User: The target is a YciK family oxidoreductase from Pseudomonadota: MPGPDERLEGGAFVVTGASRGIGRAIALDLARRGASVVLVAKKRAGLEAVLDIIEGFGGQAVAVDVDLGDHEKLVAVADAIGQLHPQINGLVNAAAALGPMTALEWTDLANWRRVIDVNLTGTFAMTRVLMPLLRKAPWASIVNLSAAQGRQGRAWWGAYSAAKFGVESLTQTWAQELEKTEVRINAVDPGPTQTDMRQRAYPGEMPDRNPPPEQILPIFRFLLSPASRGVTGRALNARDFMPE

The starting minibinder is: DFDFDDEDDEEEVMFQFEAFKQQVQQLMASGDKKLAKAFVEEFAEQLEMRIELFGNDDLLEALEEIVKEVFN

Structure prediction before any mutation:
């Protein structure tokens, strides 16, 4: 397993959902290891904050604000990325909208459609438009963030769950179609992680049972490296790869 | 930090809060208090984190009141 000091100089990666959460953690980790990172998220302000951090430690990144639900804009995004990086070694699809937490029969169609448009169609569309850049690299890896709700339905998770099941399907389908290429694609359930909010609110009184985000990075470091050659089409759990 | 919500703006989070509130009201009105507690345990912290990102203290206070009502 590649460690936190394994270098990626010369590598280029696109990370959606890069302004916060696991997408942010992955983007920062790649940049710290010398990769160039294209930070993608809906809100520019969140991307600027991450960009400032990366530039502060001497890393290389650019920010691209786009709503993944605006599917027609993604071709132009891919063209812009291609001008900066004629090939890319990876794509992390971590962007997601949660949607309403309610029973399916109470779920408004507009909100259902929004979740599908961002989480499923947006993941498909972004991967599709970047595929030419991925194919040009001597190795490339696509990582789709999944969830437990993408592998087992649960009450109230509605459109989010449906979209993540679809993302699992896209992962399996594309892995088979890319079999004879150097492009891999895998789905990872990151599991819940420790939040700063809970620790600030209840310091020392309520131990957080969730791991900090850095403890679940090992699977992502492995997948986003040459070491994962031959690993494709998998449904993985990040917690299975946590250090002892 | 781990909620996949970077695509949610404040208007979407406010809508999520209203859906959460309506679901709790429905479960409590039906007498299904055990299920209302399970629902709140599943989603309240996720929603809290989203609300805090926008600094909406009124909405955060409203969420805390709903949680207190369900567990009291």
């Amino acid at each position: 397993m590649p460690g936190p000091d394994e270098r990626l100089e010369g590598g280029a990666f696109v990370v959606t959902g890069a302004s916060r959460g696991i997408g942010r953690a992955i983007a920062l980790d790649l940049a710290r290891r010398g990769a160039s990172v294209v930070l993608v998220a809906k809100k520019r302000a969140g991307l600027e904050a991450v960009l400032d951090i990366i530039e502060g430690f001497g890393g290389q990144a650019v920010a691209v604000d786009v709503d993944l639900g605006d599917h027609e804009k993604l071709v132009a995004v891919a063209d812009a990325i291609g001008q900066l990086h004629p090939q890319i070694n990876g794509l992390v699809n971590a962007a997601a909208a949660l949607g309403p937490m309610t029973a399916l029969e109470w779920t408004d169609l507009a909100n259902w459609r929004r979740v599908i448009d961002v989480n499923l169609t947006g993941t498909f569309a972004m991967t599709r438009v970047l595929m030419p850049l991925l194919r040009k690299a001597p190795w490339a890896s696509i990582v789709n963030l999944s969830a437990a709700q993408g592998r087992q339905g649960r009450a109230w998770w509605g459109a989010y769950s449906a979209a993540k099941f679809g993302v699992e399907s896209l992962t399996q389908t594309w892995a088979q179609e890319l079999e004879k290429t150097e492009v891999r694609i895998n789905a990872v359930d990151p599991g819940p992680t420790q939040t700063d909010m809970r620790q600030r609110a209840y310091p020392g009184e309520m131990p957080d049972r969730n791991p900090p985000p850095e403890q679940i990075l090992p699977i992502f470091r492995f997948l986003l490296s040459p070491a994962s050659r031959g690993v494709t089409g998998r449904a993985l759990n990040a917690r299975d790869f946590m250090p002892e | 930090d781990f909620d996949f919500d970077d695509e949610d703006d404040e208007e979407e989070v406010m809508f999520q809060f209203e859906a959460f509130k309506q679901q709790v009201q429905q479960l409590m009105a039906s007498g299904d208090k055990k299920l209302a507690k399970a629902f709140v345990e599943e989603f309240a912290e996720q929603l809290e984190m989203r609300i805090e990102l926008f600094g909406n203290d009124d909405l955060l206070e409203a969420l805390e009141e709903i949680v207190k009502e369900v567990f009291n």

Where do they meet?

Model: The binder's acidic N-terminal loop lies against target R20, K42 and A96. Its first helix follows the target loop from G99 to A103 and reaches W106, while its second covers target M101, W156 and W157 and forms salt bridges with R154 and R198. All structures and outcomes here are computed predictions, untested by experiment.

User: What does D1->H/Q26->Y/R50->L do?

Model: The predicted effect is negative. In the starting design, binder Q26 hydrogen-bonds to target W106, binder R50 rests on target L98, and binder D1 has no stable partner. The variant cannot be placed reliably, so its new contacts are unknown.

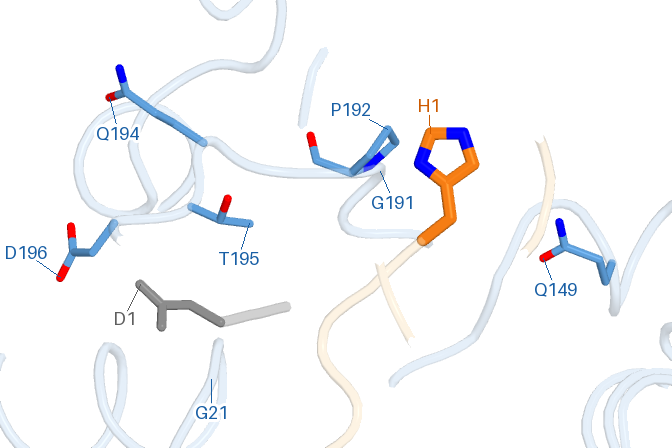
D1->H is overlaid on the earlier pose near target G21, Q149 and T195, with the old side chain gray, the new one orange and target residues blue. These views use one predicted model apiece and draw its polar contacts as dashes; the text goes by what most predictions agree on, which may be fewer bonds.

User: What about Q16->N/Q23->R/A38->F?

Model: This has a negative predicted effect, with no dependable pose. Binder Q16 originally lies on target G99 and M101, and binder Q23 hydrogen-bonds to target T102 and the A103 backbone. Changing their reach may spoil that fit, or the new phenylalanine may crowd target W156.

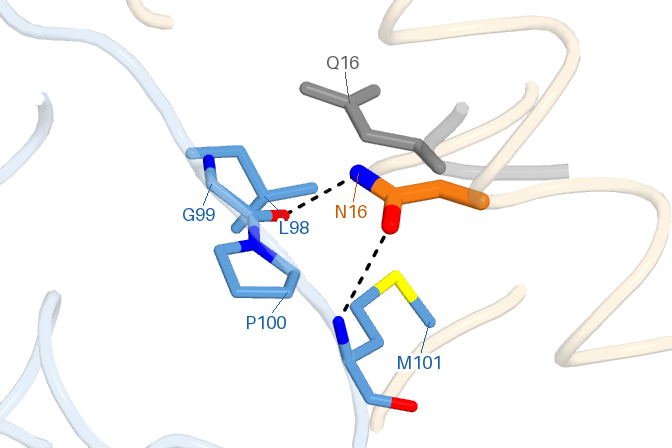
Q16->N is shown beside target L98, G99, P100 and M101.

User: And E12->R/L35->A/F39->A?

Model: The prediction is negative, and the binder's placement becomes uncertain. Arginine reverses the charge that pairs binder E12 with target K42 and R114. The alanines strip away helix 2 side chains covering target W156 and M101. Either change could hurt.

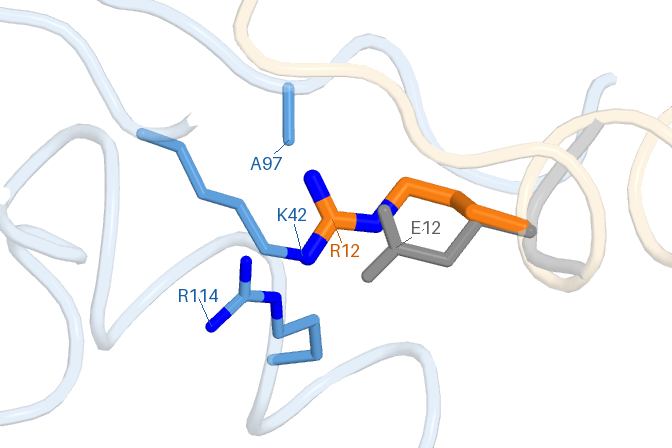
E12->R is overlaid on the earlier pose beside target K42, A97 and R114.

User: How does D6->P/A38->G/E52->D fare?

Model: Its predicted effect is negative, and no reliable pose emerges. The original residues at most graze the target, so contacts explain little. Proline may restrict the binder's loop, and glycine may destabilize helix 2.

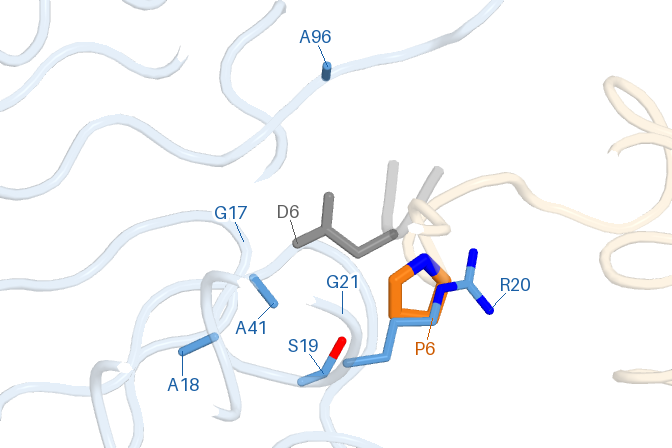
D6->P is overlaid on the earlier pose near target G17, R20 and A96.

User: What happens with Q26->R?

Model: The predicted effect is positive, making this the best design so far. This helix 1 position stays against target W106, but its hydrogen bond moves from W106 to target T102. Arginine's length plausibly lets it lie along the ring while reaching the hydroxyl. As the only mutation, it earns the credit and carries forward.

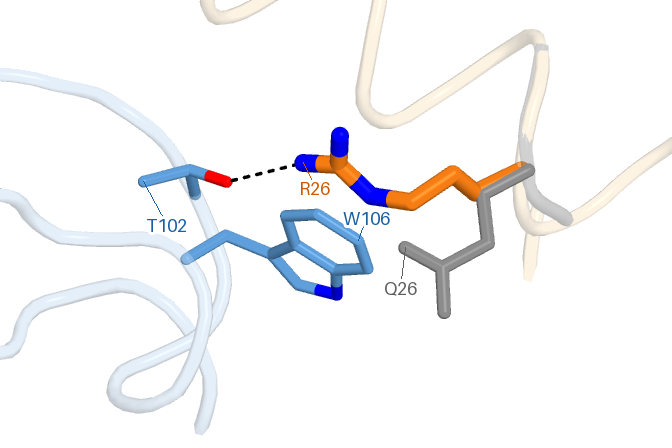
Q26->R is shown with target T102 and W106.

User: What does D5->E/D6->F/E41->K do on that background?

Model: The predicted effect is neutral, so these mutations are not kept. In a shifted pose, binder F6 lies against target A96, A97, L98 and Y160, and binder K41 pairs with target E205. Binder position 5, however, loses its backbone hydrogen bond to target R20. Gains and losses may cancel.

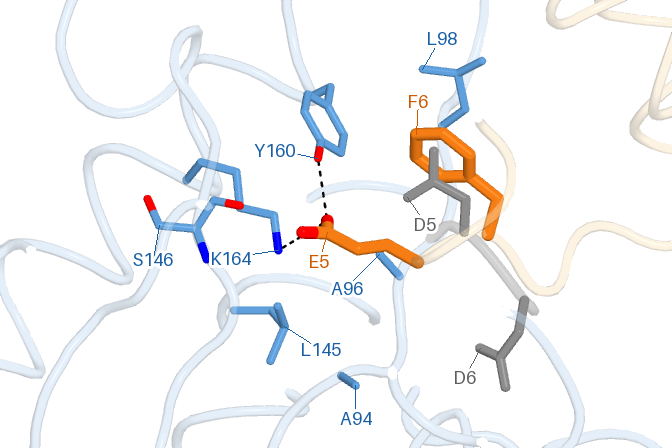
D5->E/D6->F is shown near target A94, A96, L98 and Y160.

User: And D9->E/R26->E/L53->K?

Model: The predicted effect is strongly negative, with no trustworthy pose. The variant replaces the helpful binder R26 with an acid and alters binder D9, which pairs with target K42. It also puts lysine where binder L53 meets the positively charged target R20. Repulsion there is plausible, though the causes cannot be separated.

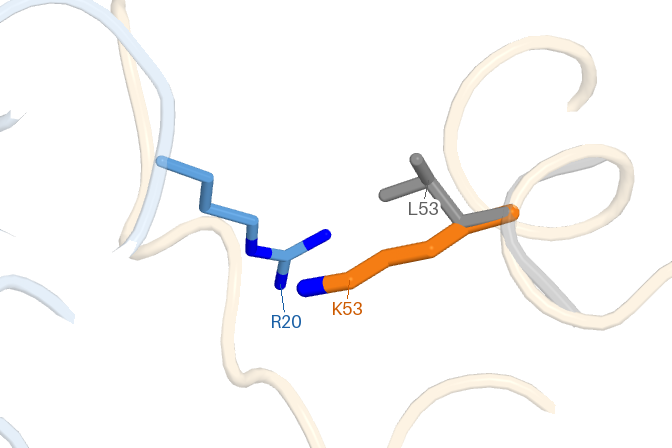
L53->K is overlaid on the earlier pose beside target R20.

User: What comes of F15->W/Q23->G/R26->K?

Model: It comes out negative in the prediction. Binder W15 keeps contact with target P100 and N111 and adds G99. But binder G23 and K26 both lack the earlier hydrogen bonds to target T102, and the bond to the target's A103 backbone disappears too. These losses may outweigh the larger ring's contribution.

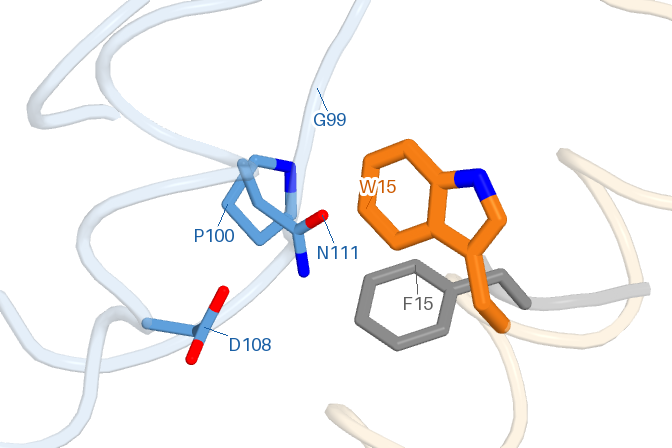
F15->W is shown with target G99, P100, D108 and N111.

User: How about D6->F/D8->E/R50->F?

Model: The prediction is essentially unchanged, and nothing is adopted. Binder F6 settles on target A96 to L98, binder E8 hydrogen-bonds to the target backbone at L98 and G99, and binder F50 adds contact with target M101. The pose shifts and binder D5 loses its hold on target R20 and A96, perhaps offsetting those gains.

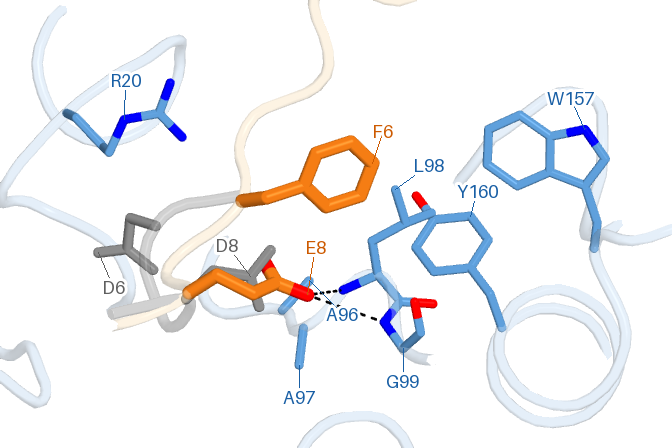
D6->F/D8->E is shown near target R20, A96, A97, L98 and G99.

User: What about F15->I/F20->I/Q23->I?

Model: A large negative effect is predicted, and the pose is unresolved. Isoleucine cannot reproduce binder Q23's side-chain hydrogen bonds to target T102 and A103, and it replaces the binder F15 ring lying on target P100 and N111. Several beta-branched residues may also strain helix 1.

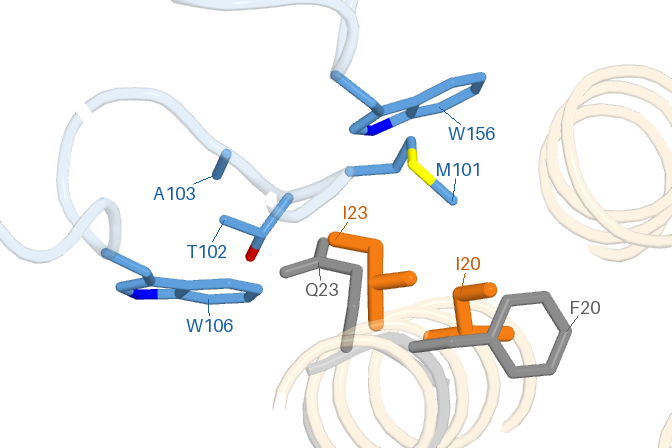
F20->I/Q23->I is shown near target M101, T102, A103 and W106.

User: And D6->F/L27->Y/E41->R?

Model: Here the predicted effect is positive, and all three mutations enter the best design so far. Binder position 6 trades target G17 and R20 for A96 to L98 and Y160. Binder Y27 touches and hydrogen-bonds to target W156, where leucine has no steady partner, and binder R41 newly engages target Y202. Since D6->F also appears in neutral variants, the other mutations may make the difference, but neither is isolated.

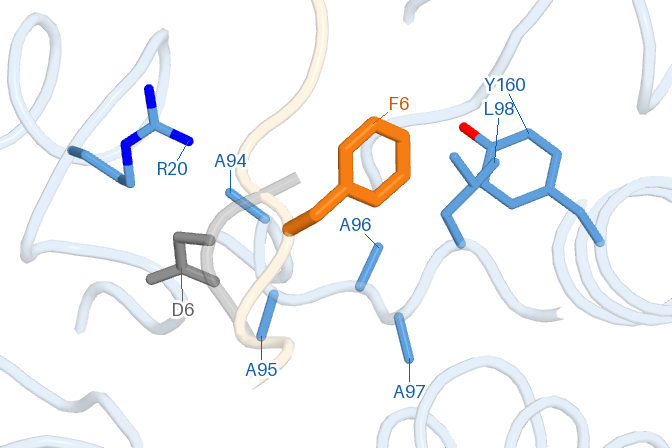
D6->F is shown with target R20, A96, A97, L98 and Y160.

User: From there, what does F6->Y/Q16->E/F71->T do?

Model: Its predicted effect is negative. Binder Y6 retains only target L98, suggesting that a hydroxyl suits this largely nonpolar patch poorly. Binder E16 gains a hydrogen bond to the target's G99 backbone but loses M101. In helix 3, binder T71 still touches target Y202.

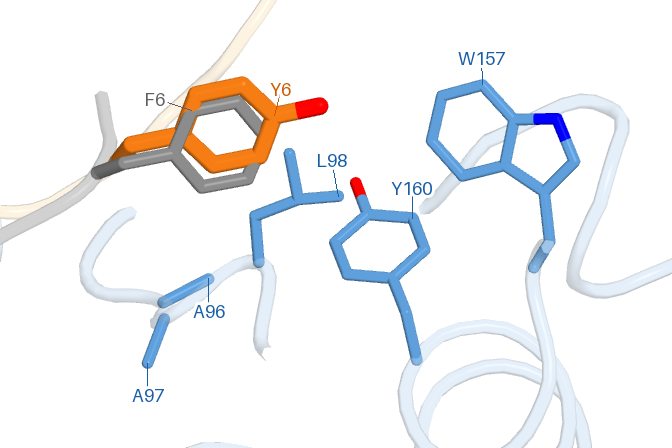
F6->Y is shown beside target A96, A97, L98 and Y160.

User: What about D3->S/Y27->F/E42->W?

Model: The prediction is sharply negative, with no credible placement. Binder E42 normally pairs with target R154 and hydrogen-bonds to W157, a role that bulky, uncharged tryptophan is unlikely to fill. The variant also removes binder Y27's hydroxyl beside target W156 and changes binder D3, which bonds to target T193. Any of these could contribute.

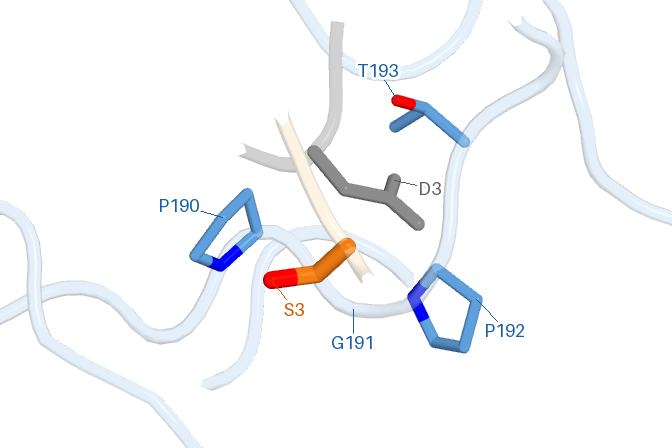
D3->S is shown with target P190, G191, P192 and T193.

User: How does Y27->L/F39->Y/L53->Y compare?

Model: The effect is predicted to be negative. Binder Y39 gains a hydrogen bond to the target's M101 backbone, and binder Y53 reaches target M197. However, binder position 27 lets go of target W156, and binder F6 loses target A96 and Y160. This is consistent with a useful role for binder Y27.

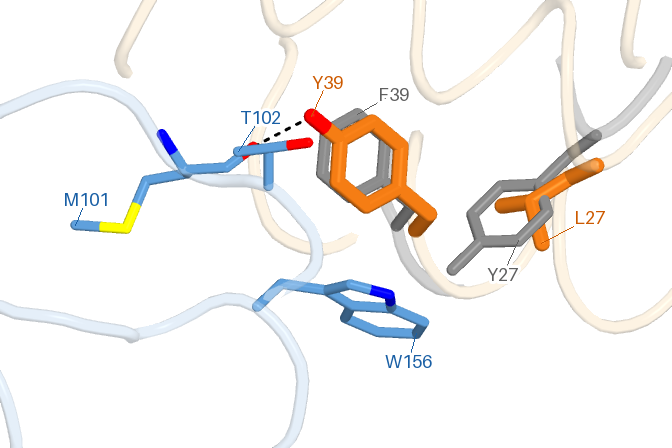
Y27->L/F39->Y is shown with target M101, T102 and W156.

User: And F4->D/Q23->T/S30->Q?

Model: This variant has a positive predicted effect and becomes the best design so far. Binder D4 replaces a loosely engaged ring with a salt bridge to target R20. Binder T23 gives up the target A103 bond but keeps the one to T102 and leans on W106, which binder Q30 only brushes. Charge pairing and threonine's mix of hydroxyl and methyl groups may both help.

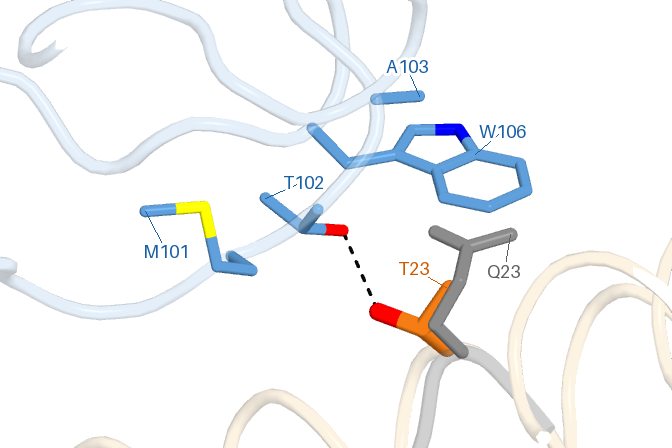
Q23->T is shown with target M101, T102, A103 and W106.

User: What does E7->S/D8->E/Q46->S do to that design?

Model: The predicted effect is strongly negative. The pose shifts, binder loop position 7 loses its hydrogen bonds to the target backbone at K42 and A96, and position 8 leaves target A97 to G99. Salt bridges from binder D9 to target K42 and binder E12 to target R114 also vanish. In helix 2, binder S46 gains closer contact with target W157, apparently too little to compensate.

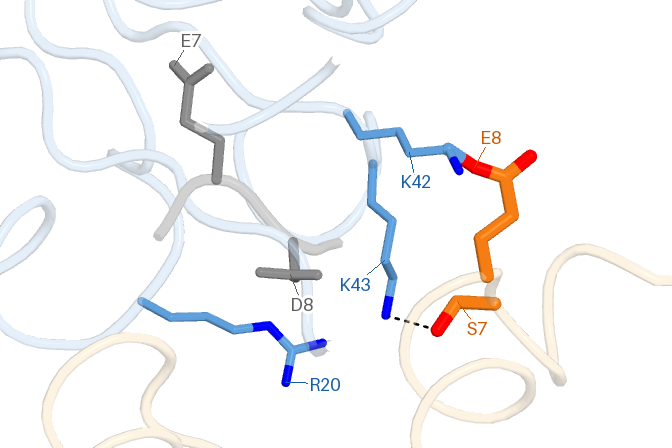
E7->S/D8->E is shown near target R20, K42 and K43, with the old binder overlaid on the new pose.

User: What does L53->Y do alone?

Model: Its predicted effect is neutral, so leucine stays. This position sits in the binder's second helix, facing a target helix. The tyrosine keeps target M197 and adds R200, while binder D8 and Q16 lose contacts around target G99. The larger side chain appears to bring no net benefit.

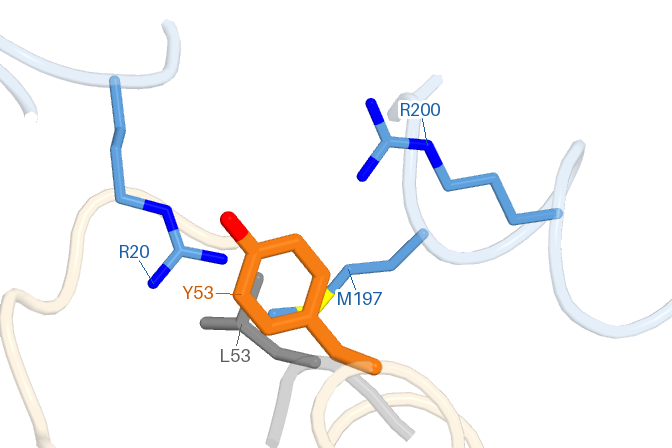
L53->Y is shown with target R20, M197 and R200.

User: What about D1->G/F39->Y/R50->F?

Model: The predicted effect is positive, and these mutations are kept. Binder Y39 stays on target W156 while hydrogen-bonding to the M101 backbone. Binder F50 rests on target M197, which arginine only grazes, and the previously unengaged position 1 makes a backbone hydrogen bond to target Y160. The pose shifts, bringing binder F2 onto target L98 and M101 and drawing binder F6 off target A96 and Y160. No single mutation can claim the gain, especially as F39->Y and R50->F also occur in variants that do not improve.

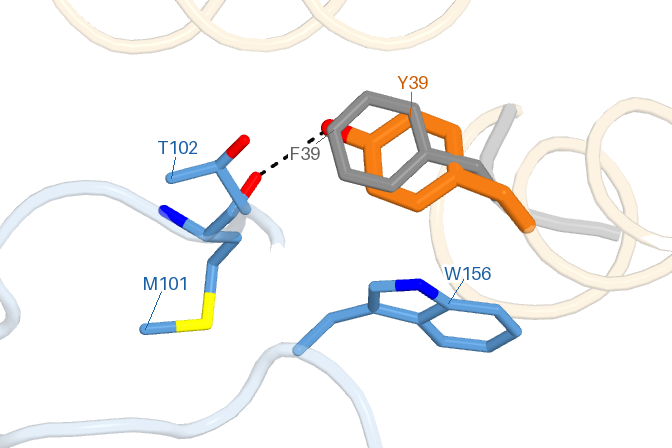
F39->Y is shown with target M101, T102 and W156.

User: Which design is best overall?

Model: The D1->G/F39->Y/R50->F variant is best, with a confidently modelled interface and a large positive predicted effect relative to the start. Its sequence is: GFDDDFEDDEEEVMFQFEAFKQTVQRYMAQGDKKLAKAYVREFAEQLEMFIELFGNDDLLEALEEIVKEVFN

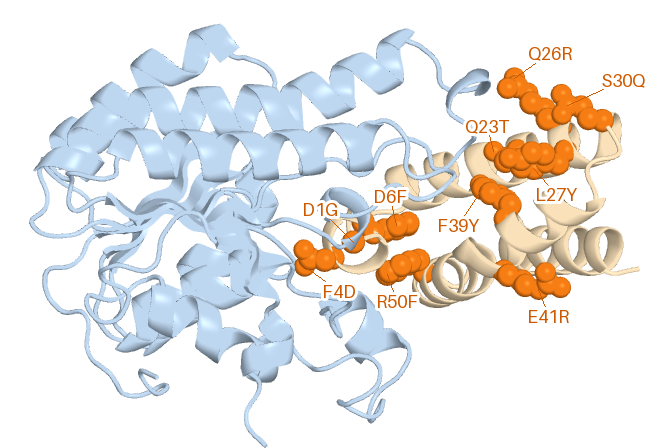
The final complex shows the target in pale blue and the binder in pale orange, with side chains that differ from the start as orange spheres.

User: What does this target want from a binder?

Model: The predictions favor covering target W106, W156 and M101 while satisfying nearby polar groups. On binder helix 1, that means a hydrogen-bonding threonine at 23, arginine at 26 and tyrosine at 27, with an aromatic ring at 15. On helix 2, they favor aromatics at 39 and 43, glutamate at 42 for target R154 and W157, and hydrophobic residues at 50 and 53 against target M197.

They also favor an acidic binder loop, with D3, D4, D8 and D9 meeting the target's basic rim and nearby backbone, and phenylalanines at 2 and 6 covering nonpolar patches. That loop's partners change with the pose, so its details are less certain.

The predictions disfavor variants that break charge pairs, strip the cover from target W156 or abandon hydrogen bonding to target T102, although most of this evidence comes from combined mutations.